# Tuning a nanobody against a DUF4402 protein

The target is a DUF4402 domain-containing protein from Oxalobacteraceae, and the sequence used may be a single domain of it. Its binding site lies mostly on strands, with contributions from loops.

Target sequence: MIKALLTLALGASTAAAAAAPSPLQHIRIDAGGVDVELIDVPPDTPPELSYRAQGTCQPEVEITTVGEVLQARHLKSCHGKGDHEGTVFTLRLSAQSSFSLELGAGGVRISGGMAQYKRIDLAVKVGGIHNHRRDLALERRRPFLVGAAASLQRDTGEQAMQVALTYGGISLY

Starting nanobody (VHH, 115 residues): QLQLVESGGGLVQAGGSMRLSCAASRNIVIDDMGWHRQAPGKQRELVAKIFASFTEYADSVKGRFTISRDNTKNTVYLQMNSLKVEDTAVYYCAALDAGDDYLYWGQGTQVTVSS

Backbone model:
């Protein structure tokens, strides 16, 4: 009885051991708030990107895949219409997948399981990085005059996370 | 640790076009990437730089040169149009690695613009 349960656990671990570093999923968003949700699903689960209006102005966003890049580009922006106007994206990714995210202006909030990330690299040219997680020891740097960078490299996990933001903030929850 | 290899230089007539490429040895998504040039007897000068979607250009090349990147290929490009004899220089790819705060340089590629 107990040994059969251990055999099932070993069976699950063989699937994890067979997971080489996944190909880097490339996401590019021109502007807006981005909520990144790292979910416990297989690494070959396609990324899901959706958006909603924040406030009463209705943005129009084109979401396409060009080559290997999933990208969102505003056709109609609500920028400058008030503090409560804009676009909020939800990006759902497997917590077992590697990805890069580029955002021009706005904010990135990242939540979910991060145990599979051997490498985390975050950079903001103008703005800050806020780590609210106690399970991540990010090494912080200031490579830009008014910006920030933070990284983690460790011996566990197989995946990489890379986030580049020109204007705004990156927060880990 | 980061290696940069430039290509695409050569001889071109004034008014012509040329595209330089810079292949990086690793992913460059978080790096501030740029092109610099050094003409004989002059100091190296910034030509263009790119971080994410943000670009900057030296005044002498605005409207003629375009920097771009393809992160899926770890490559940065410099499209040079309406070339002038004054653009003759060795062009260097450069990267500021946000992780270790170190500036990396390629070997350079010669661009020669003949009148």
């Amino acid at each position: 009885m107990i040994k059969a349960l251990l055999t099932l656990a070993l069976g699950a671990s063989t699937a994890a051991a067979a997971a080489a570093p996944s190909p880097l999923q490339h996401i590019r968003i021109d502007a807006g708030g981005v909520d990144v949700e790292l979910i416990d699903v297989p690494p070959d689960t396609p990324p899901e990107l959706s958006y909603r209006a924040q406030g009463t102005c209705q943005p129009e966003v084109e979401i396409t895949t060009v080559g290997e890049v999933l990208q969102a580009r505003h056709l109609k922006s609500c920028h400058g219409k008030g503090d409560h106007e804009g676009t909020v994206f939800t990006l759902r990714l497997s917590a077992q997948s590697s990805f890069s995210l580029e955002l021009g202006a706005g904010g990135v909030r990242i939540s979910g399981g991060m145990a599979q990330y051997k490498r985390i690299d975050l950079a903001v040219k103008v703005g800050g990085i806020h780590n609210h997680r106690r399970d991540l020891a990010l090494e912080r740097r200031r490579p830009f005059l008014v910006g920030a960078a933070a990284s983690l490299q460790r011996d566990t996990g197989e995946q990489a996370m890379q986030v580049a933001l020109t204007y705004g903030g990156i927060s880990l929850y | 640790q980061l290696q940069l290899v430039e290509s695409g230089g050569g001889l071109v007539q004034a008014g012509g076009s040329m595209r330089l490429s810079c292949a990086a040895s690793r992913n460059i998504v978080i790096d501030d990437m740029g092109w610099h040039r050094q003409a004989p007897g002059k100091q190296r000068e910034l030509v263009a730089k790119i971080f994410a979607s943000f670009t900057e250009y030296a005044d002498s090349v605005k409207g003629r040169f375009t920097i771009s990147r393809d992160n899926t290929k770890n490559t940065v490009y410099l499209q040079m149009n309406s070339l002038k004899v004054e653009d003759t220089a060795v062009y260097y790819c450069a990267a500021l690695d946000a992780g270790d705060d170190y500036l990396y340089w390629g070997q350079g590629t010669q661009v020669t613009v003949s009148s």

Residues are numbered sequentially along each chain, not by an antibody scheme. The target's strands present small side chains (A123, A164) among polar and acidic ones (S100, E102, D121, Q162). Its loops supply the positively charged K125 and R141 and the nonpolar P143 and F144.

All structures and binding changes here are a model's predictions, not measurements. Each design mutates the best design so far, and residues belong to the nanobody unless assigned to the target.

## Design 1: F51P

F51P puts proline in place of a CDR2 phenylalanine that rests against target A123, K125, F144 and A164. Per the model, the mutation probably impairs recognition of the target, so the starting design stays.

No reliable binding pose emerges. Proline removes the aromatic ring and constrains the backbone, and either change could be responsible.

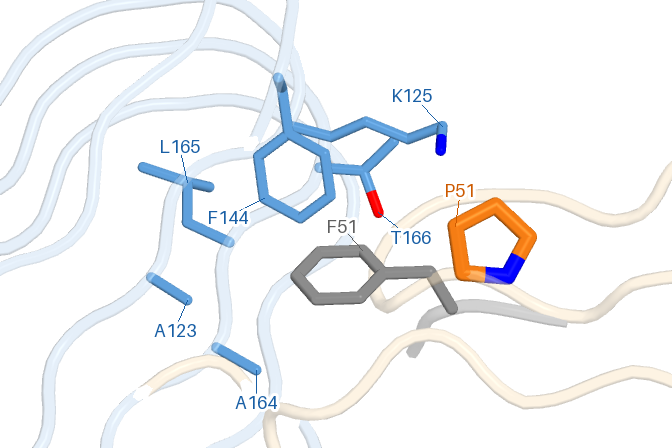
F51P is overlaid on the earlier pose near target A123, K125, F144 and A164, with the old side chain gray, the new one orange and target residues blue. Each close-up shows one of several predicted models, with close polar atoms joined by dashes; the discussion ignores those that don't recur across predictions.

## Design 2: I30V/D32E

In CDR1, I30V shortens a side chain touching target D121 and A123, while D32E lengthens one that forms a salt bridge with target K125. The nanobody carrying both is predicted to outperform the starting design in binding, and both are kept.

V30 retains the old contacts and adds target Q162. E32 keeps the salt bridge and reaches target F144, and the S53 backbone gains a hydrogen bond to target T166. Glutamate's extra methylene may improve the fit, but this design cannot apportion credit between the mutations.

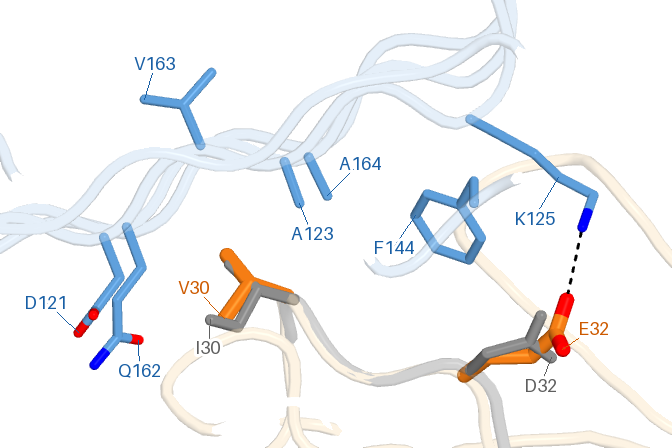
I30V/D32E is shown with target D121, A123, K125, F144 and Q162.

## Design 3: F54S

F54S replaces a CDR2 ring lying against target K125 with a small polar side chain. The model estimates that this boosts binding, and S54 is carried forward.

The serine forms a hydrogen bond with target K125. A polar partner for the lysine probably suits this spot better than a bulky ring does.

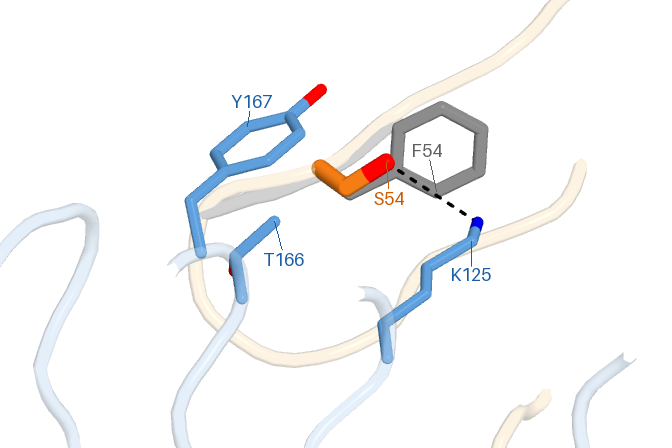
F54S is shown with target K125, T166 and Y167.

## Design 4: F51Q/A52W

F51Q substitutes an amide for the ring contacting target A123, K125, F144 and A164. A52W enlarges its neighbor, which only grazes target E102, L103, A164 and T166. Engineered into the best design so far, the pair is predicted to loosen binding greatly and is discarded.

The model cannot place this variant with confidence. Lost packing at position 51, crowding by tryptophan, or both could explain the result.

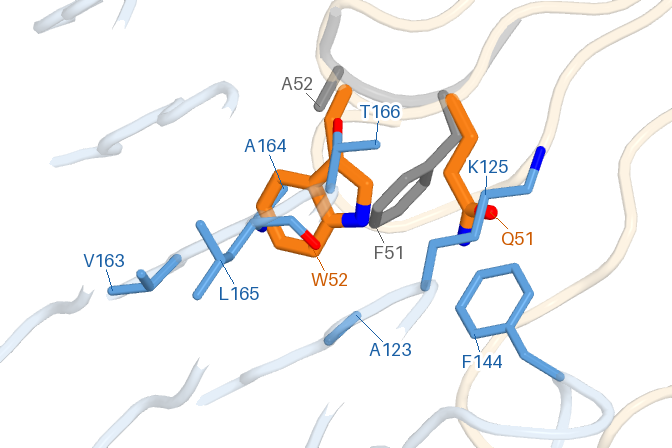
F51Q/A52W is overlaid on the earlier pose near target A123, K125, F144, A164 and T166.

## Design 5: Y102K

Y102K places lysine at a CDR3 position where tyrosine makes no lasting contact with the target. The mutation is expected to leave the nanobody better able to bind, and it is kept.

K102 has no consistent partner either, although neighboring D101 now packs against target R141. The effect may be indirect, through the shape of CDR3, but the contacts do not establish a cause.

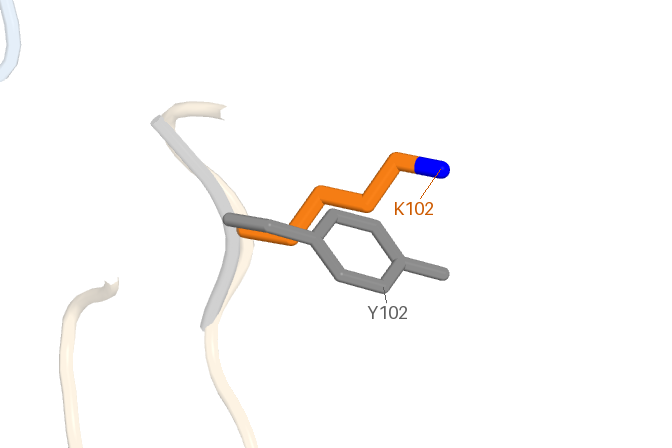
Y102K is shown with no target residue near enough to draw.

## Design 6: E32D/L96N

E32D shortens the glutamate that pairs with target K125 and touches target F144. L96N puts a polar residue in place of a CDR3 leucine lying against target P143. Per the model, the pair probably impairs recognition, and neither mutation is kept.

D32 still touches target F144 but loses the salt bridge, and N96 makes no persistent contact. Shorter reach and lost nonpolar packing may both contribute.

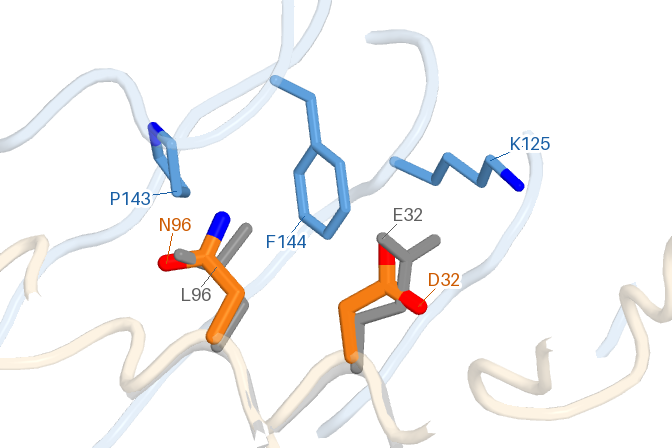
E32D/L96N is shown with target K125, P143 and F144.

## Design 7: V30Y/D101V

V30Y enlarges the valine contacting target D121, A123 and Q162. D101V removes the charge from a CDR3 residue that meets target R141 and P143. This design is predicted to fall far short of the best design so far in binding and is dropped.

No dependable pose is found. Tyrosine may be too large for the space valine fills, though an effect of V101 cannot be excluded.

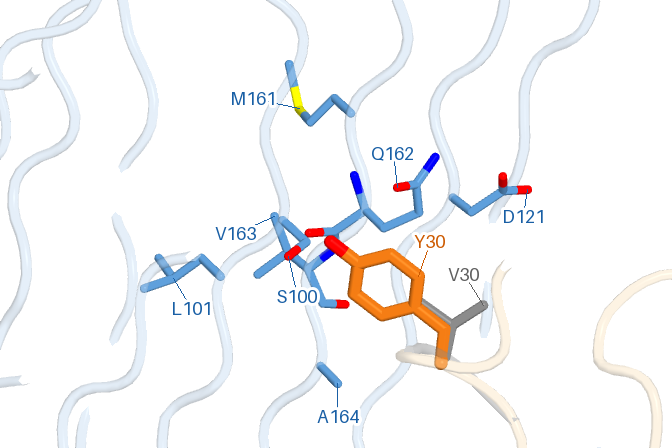
V30Y is overlaid on the earlier pose near target S100, D121, Q162 and A164.

## Design 8: A98S

A98S adds a hydroxyl to a CDR3 alanine that only brushes target A123, R141, P143 and A149. The model estimates that binding is essentially unchanged, so A98 stays.

Serine skims the same residues, while elsewhere N27 gains a hydrogen bond to target Q162. Position 98 seems too loosely engaged for this small change to matter.

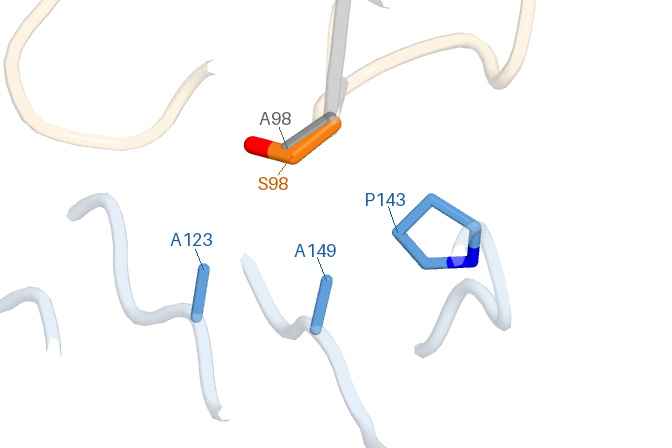
A98S is shown with target A123, P143 and A149.

## Design 9: E32D

E32D, now on its own, trims one methylene from the side chain engaging target K125 and F144. Introduced into the best design so far, it is predicted to loosen binding sharply, so E32 is retained.

D32 keeps both the salt bridge and the packing contact. Elsewhere, L96 loses touch with target P143, and R26 comes close to the like-charged target R119. The shorter side chain may hold its partners only by shifting the nanobody unfavorably. Together with design 6, where the bridge breaks, this suggests that length matters as well as charge.

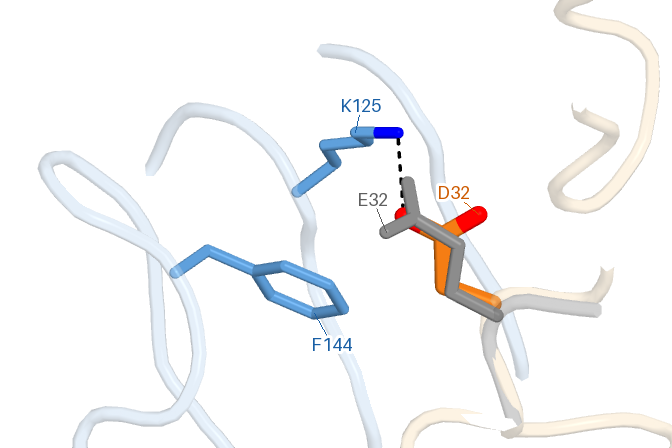
E32D is shown with target K125 and F144.

## Design 10: G99V/D101L

In CDR3, G99V adds a side chain where the backbone hydrogen-bonds to target R141, and D101L replaces the aspartate touching target R141 and P143. The variant is expected to be better able to bind, and both mutations are carried forward.

V99 preserves the backbone bond and adds contact with target S151, while L101 keeps the aspartate's partners. A98 now packs against target P143 as L96 loses that contact. Nonpolar side chains may suit the proline ring and the arginine's hydrocarbon stem, but neither mutation is tested alone.

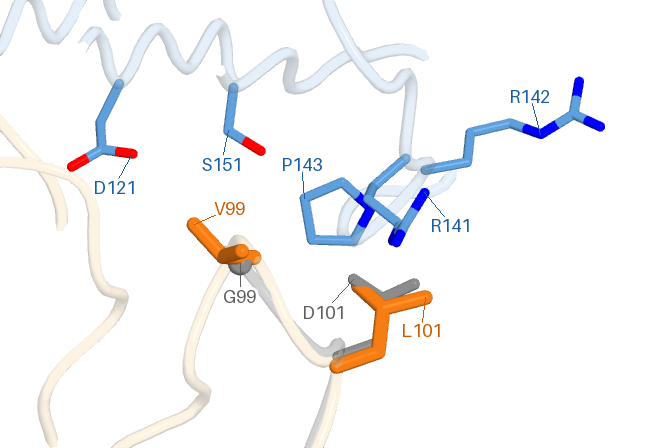
G99V/D101L is shown with target R141, P143 and S151.

## Design 11: F51K

F51K puts a positive charge in place of the ring seated against target A123, K125, F144 and A164. Per the model, it probably impairs recognition severely, and it is rejected.

The nanobody adopts a different pose, in which K51 has no stable target contact. Lysine is probably a poor match for a largely nonpolar patch bordered by another lysine.

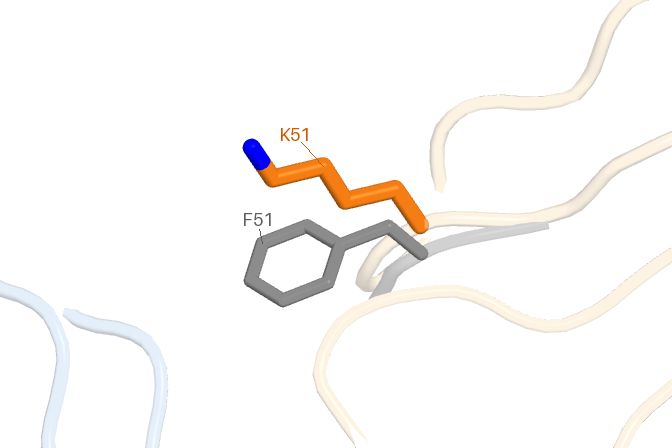
F51K is shown with the old nanobody overlaid on the new pose and no target residue near enough to draw.

## Design 12: F51N/V99Q

F51N replaces the same ring with a short amide. V99Q alters the residue that touches target S151 and bonds through its backbone to target R141. This design is predicted to bind far less well than the best design so far and is set aside.

Its pose is uncertain. Loss of the ring would fit the earlier results at position 51, although V99Q may share responsibility.

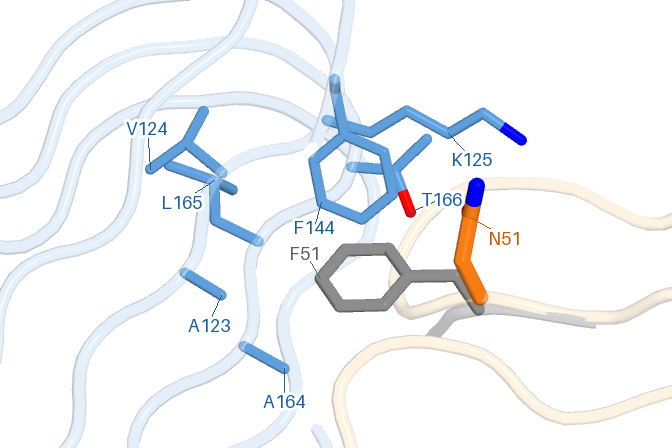
F51N is overlaid on the earlier pose near target A123, K125, F144 and A164.

## Design 13: F51V

F51V shrinks the side chain contacting target A123, K125, F144 and A164 while keeping it nonpolar. The model estimates that binding is greatly diminished, so F51 remains.

Again there is no trustworthy pose. Hydrophobicity alone appears insufficient, and the size and flat shape of phenylalanine probably matter too.

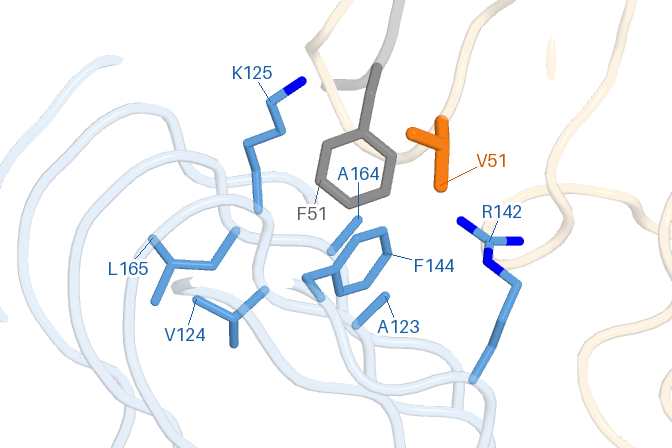
F51V is shown with target A123, K125, F144 and A164.

## Design 14: V29L

V29L extends a CDR1 side chain that touches target S100 and Q162. Built into the best design so far, it is predicted to preserve binding at about the same level and is not adopted.

L29 additionally reaches target V163 and A164, while A52 gains packing with target E102 and S54 with target K125. However, V30 loses contact with target Q162 and A52 with target A164, and the hydrogen bond from N71 to target E102 disappears. The gains and losses plausibly cancel.

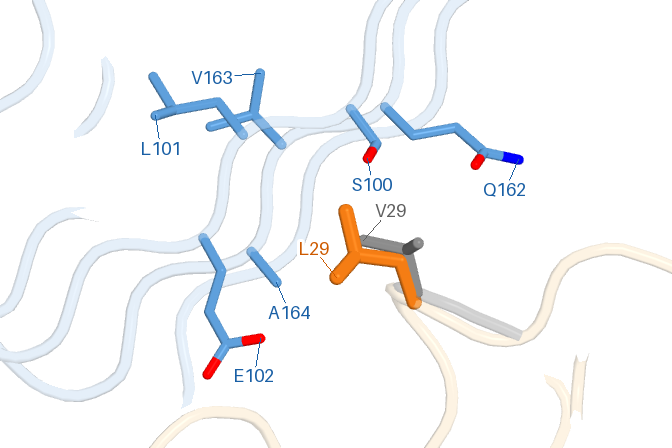
V29L is shown with target S100, Q162, V163 and A164.

## Design 15: A98V/V99Y

A98V enlarges the alanine resting on target P143. V99Y puts a ring on the residue that touches target S151 and hydrogen-bonds to target R141. The nanobody is expected to be about as able to bind as before, and neither mutation is kept.

V98 adds contact with target A149, and Y99 retains both of valine's interactions. The bond to target R141 uses the backbone, which probably explains why it survives with glycine, valine or tyrosine.

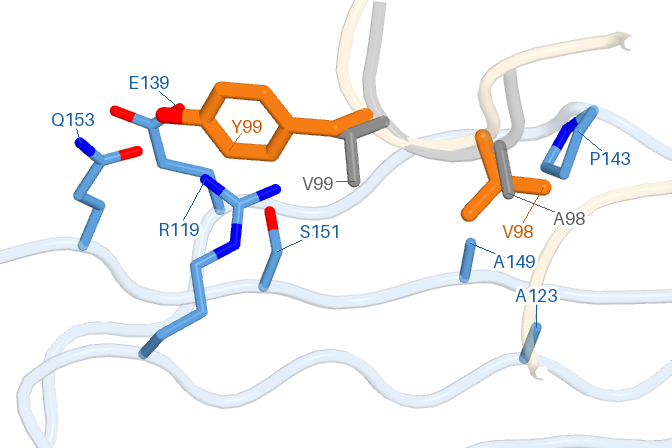
A98V/V99Y is shown with target P143, A149 and S151.

## The final design and what the target wants

The best design overall is design 10, which carries I30V/D32E/F54S/G99V/D101L/Y102K. It is predicted to bind far better than the starting nanobody, and its interface is modelled with confidence.

Final sequence: QLQLVESGGGLVQAGGSMRLSCAASRNIVVDEMGWHRQAPGKQRELVAKIFASSTEYADSVKGRFTISRDNTKNTVYLQMNSLKVEDTAVYYCAALDAVDLKLYWGQGTQVTVSS

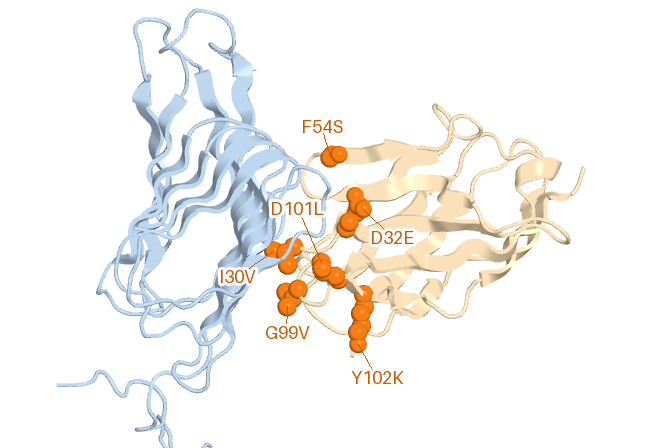
The final complex shows the target in pale blue and the nanobody in pale orange, with side chains that differ from the start as orange spheres.

The predictions favor phenylalanine at position 51, covering target A123, K125, F144 and A164. Around target K125 they favor glutamate at 32 for a salt bridge and serine at 54 for a hydrogen bond. Modest aliphatic side chains suit positions 29 and 30, beside target Q162. Hydrogen bonds from S53 to target T166 and from framework N71 to target E102 add polar contacts.

In CDR3, the favored combination is valine at 99 and leucine at 101, along target R141, P143 and S151, with the backbone bond from 99 intact. Lysine is preferred to tyrosine at 102 despite having no stable contact, and positions 98 and 99 tolerate some variation.

The predictions argue most clearly against replacing F51 with smaller, polar or charged residues and against shortening E32. Bulky rings at 30 and 52 are also suspect, although each appears only alongside another mutation.